# Side-chain changes in a minibinder against a histidine phosphatase family protein

The target was a histidine phosphatase family protein from Flavobacteriales, possibly a single domain of it, and the binder was a 70-residue miniprotein. No design described here was made or assayed; all structures and outcomes were computed.

Target sequence: MRLKMVVVLSFHCRLFCATLPPMKRLFIVRHGKAQPQSGGSDFDRPLSPQGEADAHTLGQWTAEARQPGAPLCVSPSVRTTSTAQCLVDVWGEPSSHIQLEEQAYLASDRAWLGWINAWPDAHDTGWIVGHNPGLSELVERLTDQPIWLPTCGLAEITLHVDAWAEAFAGTGRLRGLFTPKSAMKP

Starting design: MKYNIRFRNRKEEVIEEIKDVDADSDEESLVKLAKESLKKGLKKYGKDLLGVNIRDESGQIVAARVAKER

Here is the predicted structure of the unmutated complex.
Amino acid sequence: MRLKMVVVLSFHCRLFCATLPPMKRLFIVRHGKAQPQSGGSDFDRPLSPQGEADAHTLGQWTAEARQPGAPLCVSPSVRTTSTAQCLVDVWGEPSSHIQLEEQAYLASDRAWLGWINAWPDAHDTGWIVGHNPGLSELVERLTDQPIWLPTCGLAEITLHVDAWAEAFAGTGRLRGLFTPKSAMKP
Amino acid sequence: MKYNIRFRNRKEEVIEEIKDVDADSDEESLVKLAKESLKKGLKKYGKDLLGVNIRDESGQIVAARVAKER
């Protein structure tokens, strides 16, 4: 496995260098497709069967990127909580790793950034699960890339910062925009 | 290689862009350019400076630095 060892050594070279490898990786997830509102509140709309399947698939594709115990900050609505539950089920993590942010229901990009700025630096990755337009606006704020995050879509951002507290406008590189459907296209 | 340097204020508005700056493309050189640019920006904009980023010819951010006294 020479190619695999070369890639691992290149990755570990960042970790073992005297220079700091200061990048943080932010994963921004929009909840899976939800059922239409039908007499209940928007907060309580459950995932559709397709939304559940998509969240499960997203969990499968992201399991290798997940650092267990890293922040997983989630809006408290049913559809966002259910999406996060699908992810942790696939990742093999307990539901207690889901950190509900009570004020994150339909939160703005600035609000999300405020919570991200408070994350502990012990982990190089962090995850949020929320709603549009706030999540799409957050991606644009961090990366200067105007995008629209589809349901069960994932934006992966590499932040060129030493600490989560330094994540601000224009500090991130958009690595990709993924959905279960778009990831199946080459 | 050519890079563009953007400066942002604390309202997150772009307040200056310097285009076509030569630098080596390795990570250490781009981080150094970002640090030097931040230092110059702090002299010019003081406490109003949020930070700087370095963008390649495709528009991708390849380095950034944020002012520590926010």

The starting design met the target mainly through three strands and nearby loops. Its Arg6, Arg8 and Arg55 formed salt bridges with target Asp144, while its Glu12 and Lys68 paired with target Arg141 and Glu166. Binder Leu50, Ile61, Ala64 and Val66 packed along the target's surface, chiefly from Phe168 to Gly172.

## Ala64 to Val and Lys68 to Glu

Ala64, in the binder's fourth strand, rested on target Thr171, and Lys68, in the loop beyond, paired with target Glu166. The predicted effect of these changes on target engagement was a reduction. The mutant had no reliable pose. Glutamate may have been repelled by Glu166, or valine may have fitted poorly against Thr171.

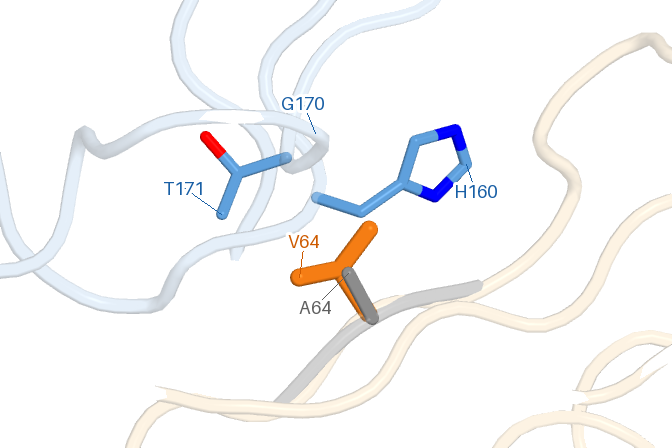
Ala64 to Val on the earlier pose, near target His160, Gly170 and Thr171, with the old side chain gray, the new one orange and target residues blue. Dashes in these pictures mark polar contacts in a single prediction; a bond that most other predictions lack is treated as absent in the text.

## Arg6 to Gln and Arg55 to Asn

These arginines, on the first and third strands, both reached target Asp144. Set against the starting design, the mutant was inferior in predicted binding and could not be placed with confidence. Neutral amides can donate hydrogen bonds but cannot balance a carboxylate's charge, a plausible cause of the loss.

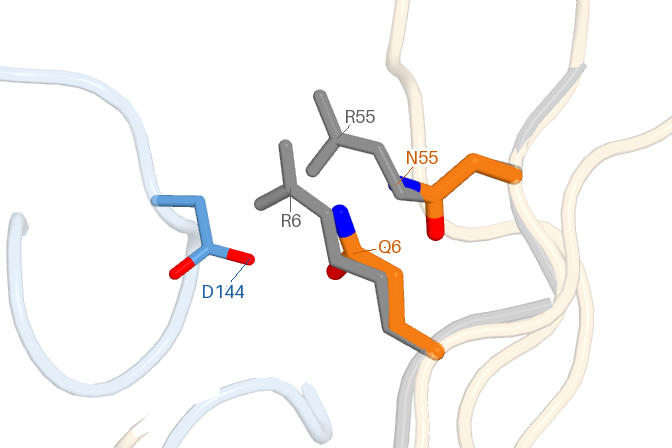
Arg6 to Gln and Arg55 to Asn on the earlier pose, beside target Asp144.

## Glu12 to Gln and Leu50 to Phe

Glu12, in a loop, paired with target Arg141 and lay against Ala169; Leu50, in the third strand, touched target Phe168. Once both were changed, the design became a weaker binder in prediction. Its position was uncertain. The missing charge could account for this, although the rigid ring at position 50 may have contributed.

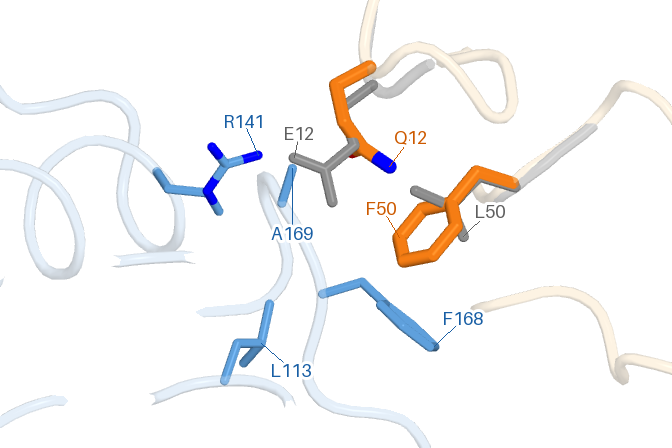
Glu12 to Gln and Leu50 to Phe on the earlier pose, with target Arg141, Phe168 and Ala169.

## Ile15 to Leu, Gln60 to Asn and Lys68 to Glu

Ile15, in the second strand, had no lasting target contact. The loop residue Gln60 grazed target Gln145, Arg173 and Leu174, and Lys68 paired with target Glu166. The computed effect on binding was negative, and no dependable pose emerged. Charge reversal at position 68 had now accompanied two losses, making it the likeliest cause, though it was never isolated.

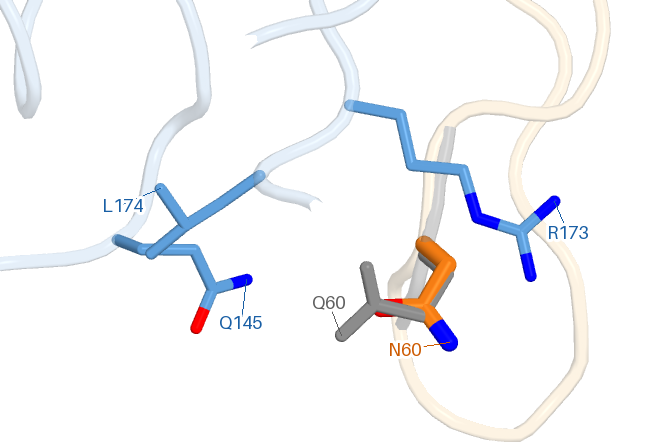
Gln60 to Asn on the earlier pose, near target Gln145, Arg173 and Leu174.

## Leu50 to Ile and Ala64 to Leu

Leu50 and Ala64 lay against target Phe168 and Thr171, respectively. After these changes, the binder was expected to bind more loosely. It had no well-defined placement. Both positions stayed nonpolar, which suggested a problem of shape, from either earlier branching at 50 or added bulk at 64.

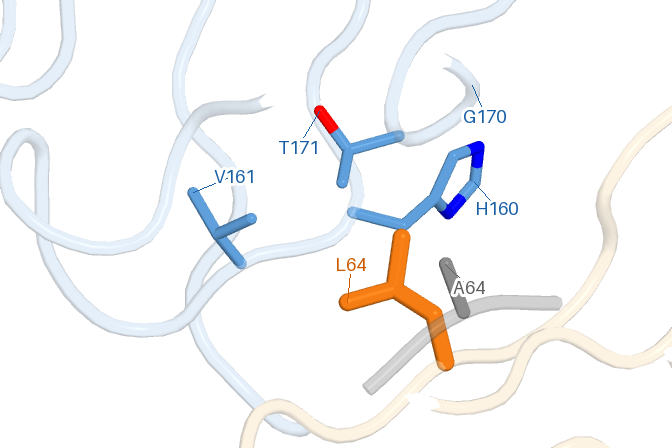
Ala64 to Leu, with target His160, Val161, Gly170 and Thr171.

## Ile61 to Pro and Ala64 to Gly

Ile61, in the loop before the fourth strand, covered target Thr143, Gly170 and Gly172, next to Ala64 on target Thr171. Predicted engagement fell, with no trustworthy pose. Both changes removed nonpolar surface, and proline's rigidity or glycine's flexibility may have disturbed the backbone. The starting design remained the best design so far.

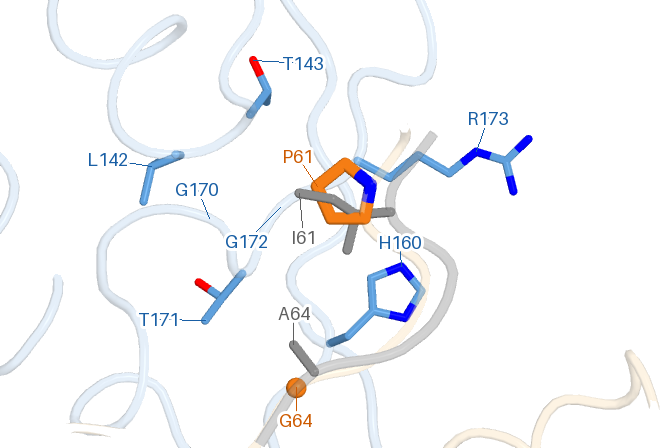
Ile61 to Pro and Ala64 to Gly, with target Thr143, Gly170, Thr171 and Gly172.

## Glu27 to Arg and Ser29 to Glu

Both residues lay in the binder's helix, where Glu27 brushed target Arg14 and Ser29 made no steady contact. Compared with the starting design, the mutant was far superior in predicted binding, and both changes were carried forward.

Arg27 packed against target Leu20 and Met23 and hydrogen-bonded to the backbone of Pro21, while binder Val31 gained contact with Leu20. Arginine's long stem and polar tip probably suited this nonpolar loop with its accessible backbone. Glu29 made no lasting contact, but an indirect contribution could not be excluded.

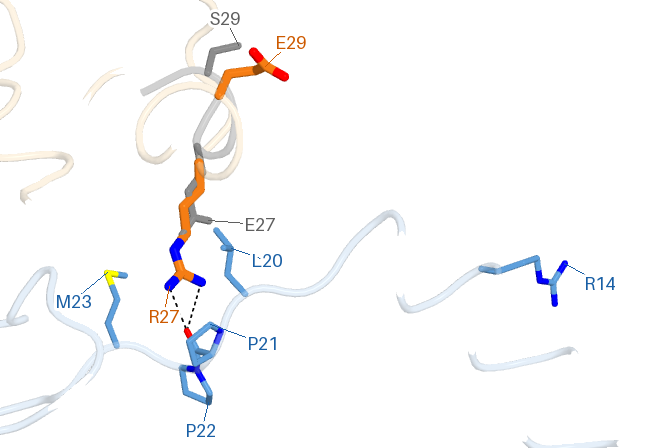
Glu27 to Arg and Ser29 to Glu, with target Arg14, Leu20, Pro21 and Met23.

## Arg8 to Phe, Arg27 to Glu and Leu50 to Arg

Arg8, in the first strand, paired with target Asp144 and touched Ala169. Arg27 held the target's Leu20 to Met23 loop, and Leu50 lay on target Phe168. With the three changes, the design became a much tighter binder in prediction and the best design so far.

Phe8, Arg50 and the unchanged Glu12 all packed against target Phe168, and the restored Glu27 now formed salt bridges with target Arg173 and Arg175. Binder Gly59 gained a backbone hydrogen bond to target Gln145, while Val62 lost one to target His160. Better burial of Phe168 and the new ion pairs may together have outweighed the lost contacts. The same glutamate had made no such pairs at the start, so its role evidently depended on context.

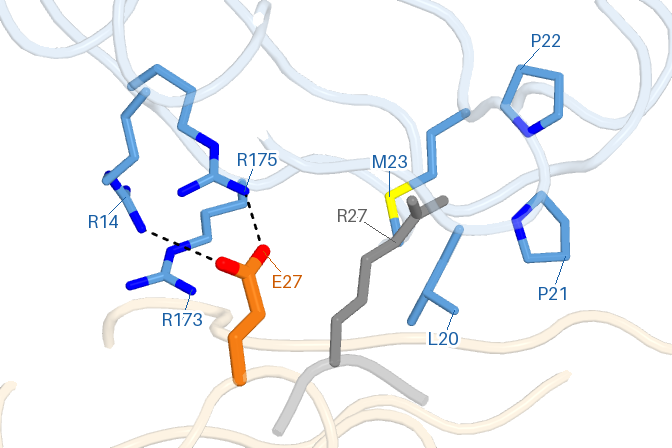
Arg27 to Glu, with target Leu20, Met23, Arg173 and Arg175.

## Asn53 to Arg and Val66 to Ser

Asn53, in the third strand, hydrogen-bonded to the backbone of target Gly170; Val66, in the fourth, packed against target Val161 and Glu166. The modelled effect on binding was strongly negative, leaving no credible pose. Arginine was perhaps too long to reproduce the hydrogen bond, and serine offered little nonpolar surface.

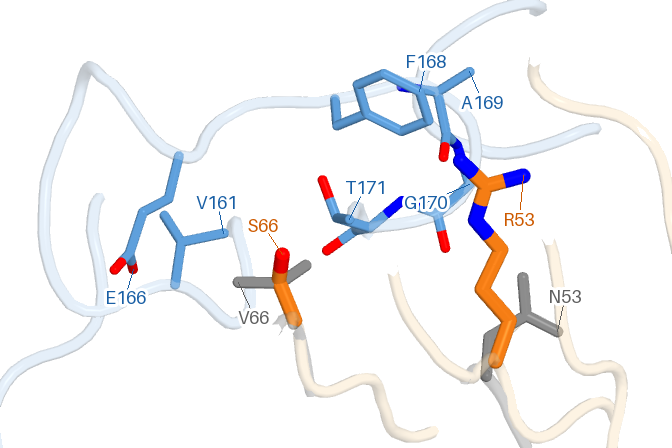
Asn53 to Arg and Val66 to Ser on the earlier pose, with target Val161, Glu166 and Gly170.

## Asn53 to Pro and Gln60 to Arg

Asn53 and Gln60 hydrogen-bonded to the target backbone at Gly170 and Leu174, respectively. After the changes, the binder was predicted to bind far more loosely. It could not be placed reliably. Proline has no hydrogen-bond donor and tends to disrupt strands, while Arg60 may have been repelled by target Arg173.

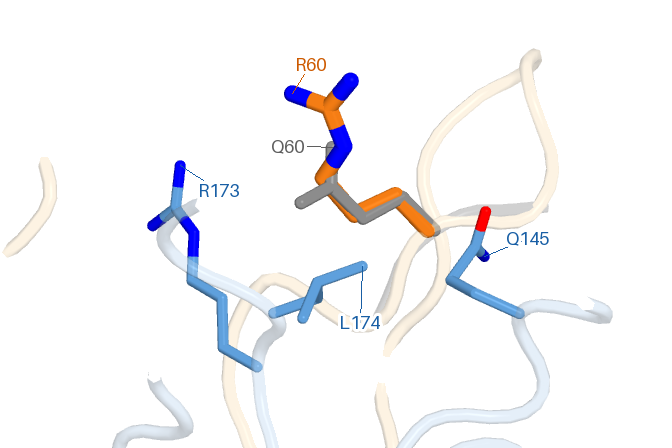
Gln60 to Arg on the earlier pose, near target Gln145, Arg173 and Leu174.

## Val31 to Leu and Arg55 to Lys

Val31, in the helix, only skimmed target Met23 and His160. Arg55 lay against target Asp144 in a salt bridge. Predicted engagement improved, and this mutant became the best design so far.

Leu31 packed against target Leu20, Met23 and His160, its extra reach probably filling space that valine had left. Lys55 preserved both kinds of contact with Asp144. Binder Arg6 regained a salt bridge to that aspartate, while Arg65 lost one to target Asp162.

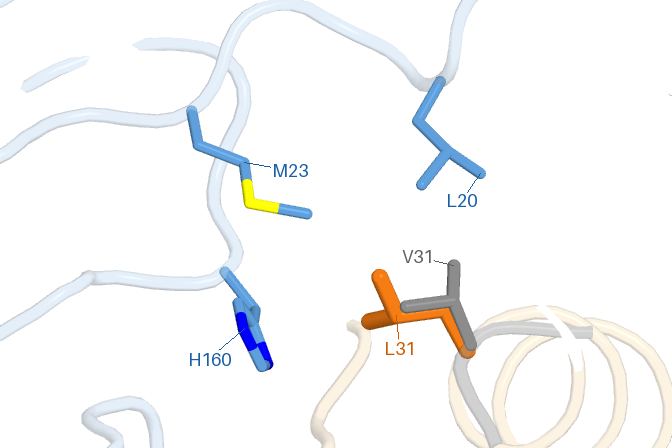
Val31 to Leu, with the old binder laid onto the new pose, near target Leu20, Met23 and His160.

## Glu12 to Leu, Glu28 to Gln and Arg65 to Ala

Glu12 paired with target Arg110 and Arg141 and packed against Phe168 and Ala169. Glu28, in the helix, grazed target Leu20; Arg65, in the fourth strand, grazed target Pro21, His160 and Asp162. Against the best design so far, computed binding was far inferior.

The pose shifted. Leu12 kept only Phe168, Gln28 lay against target Pro21, and Ala65 made no steady contact. Losing both salt bridges at position 12 was the most plausible cause.

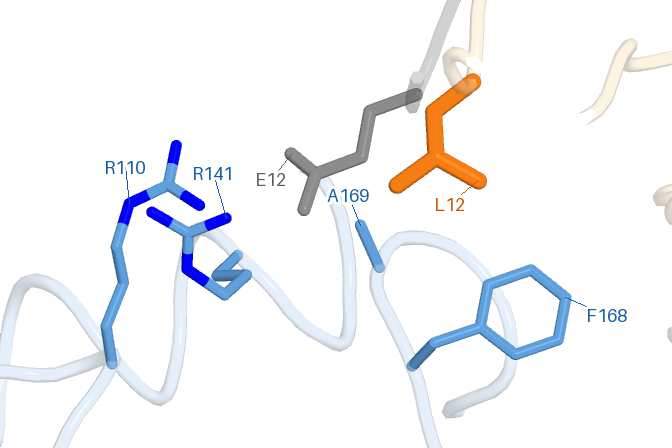
Glu12 to Leu, with target Arg110, Arg141, Phe168 and Ala169.

## Leu31 to Gln and Ala64 to Leu

Leu31 lay against target Leu20, Met23 and His160. Ala64 touched target Thr171, and its backbone hydrogen-bonded to His160. With these changes, the design became a much weaker binder in prediction, without a settled pose. Glutamine brought an amide to a largely nonpolar patch. Position 64 may also have needed alanine's size, since larger and smaller replacements alike had accompanied losses.

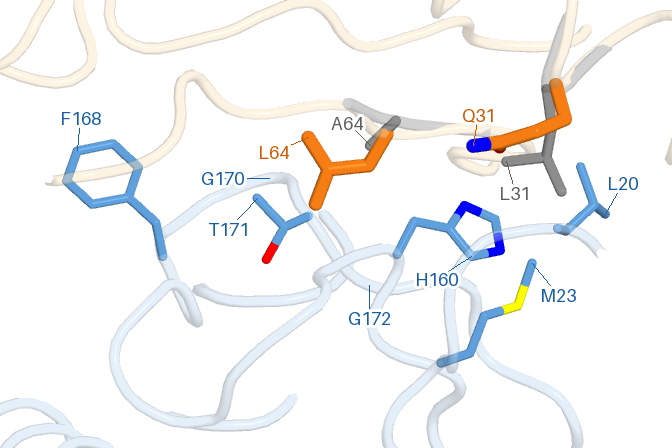
Leu31 to Gln and Ala64 to Leu on the earlier pose, with target Leu20, Met23, His160 and Thr171.

## Glu12 to Thr and Leu31 to Asn

Glu12 engaged target Arg110 and Arg141, and Leu31 covered the patch around target Met23. The predicted effect on binding was strongly negative, and the placement was uncertain. Threonine, like glutamine and leucine before it, lacked the charge to pair with the arginines, while asparagine was probably too polar for the patch.

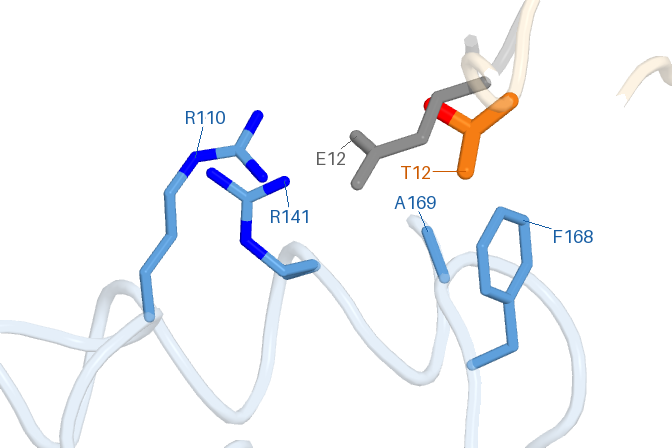
Glu12 to Thr on the earlier pose, with target Arg110, Arg141, Phe168 and Ala169.

## Lys55 to Leu and Val62 to Trp

Lys55 paired with target Asp144. Val62, in the fourth strand, packed against target Arg173 and held it through a backbone hydrogen bond. After these changes, the binder was expected to bind far more loosely. No convincing pose was found. Leucine removed a countercharge from Asp144, and tryptophan may have crowded the backbone contact.

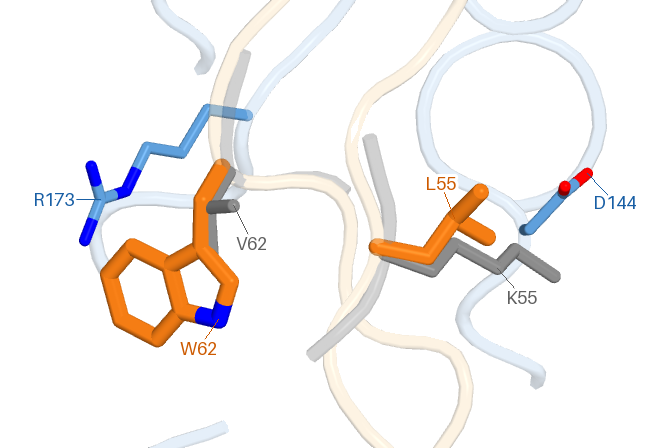
Lys55 to Leu and Val62 to Trp on the earlier pose, with target Asp144 and Arg173.

## What the predictions favored

The best design overall came from the Val31 to Leu and Arg55 to Lys mutant and also carried Phe8, Glu29 and Arg50. Its modelled interface was confident, and its predicted binding far exceeded that of the start.

Final design: MKYNIRFFNRKEEVIEEIKDVDADSDEEELLKLAKESLKKGLKKYGKDLRGVNIKDESGQIVAARVAKER

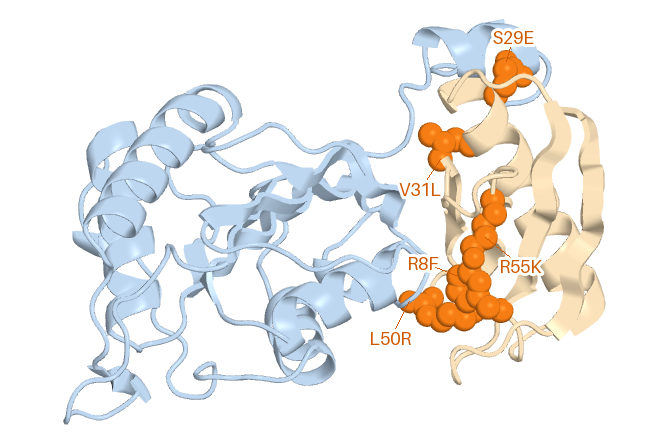
The final complex, with the target pale blue, the binder pale orange and side chains that differ from the start as orange spheres.

Because changes always came in groups, preferences at single positions remained inferences. The predictions favored matched charges: acidic residues at binder position 12 for target Arg110 and Arg141 and at 27 for Arg173 and Arg175, and basic residues at 6 and 55 for Asp144 and at 68 for Asp162 and Glu166.

They also favored close packing, with binder Phe8 and Arg50 against target Phe168, Leu31 against Leu20, Met23 and His160, and Ile61, Ala64 and Val66 along the surface around Thr171. Binder Asn53 and Gln60 supplied hydrogen bonds to the target backbone, and the binder's own backbone added others at 59, 62 and 64.

The changes to avoid, on these predictions, were loss or reversal of charge at binder positions 12, 55 and 68, polar residues at 31 or 66, proline at 53 or 61, arginine at 53 or 60, a bulky ring at 62, and either enlarging or trimming Ala64.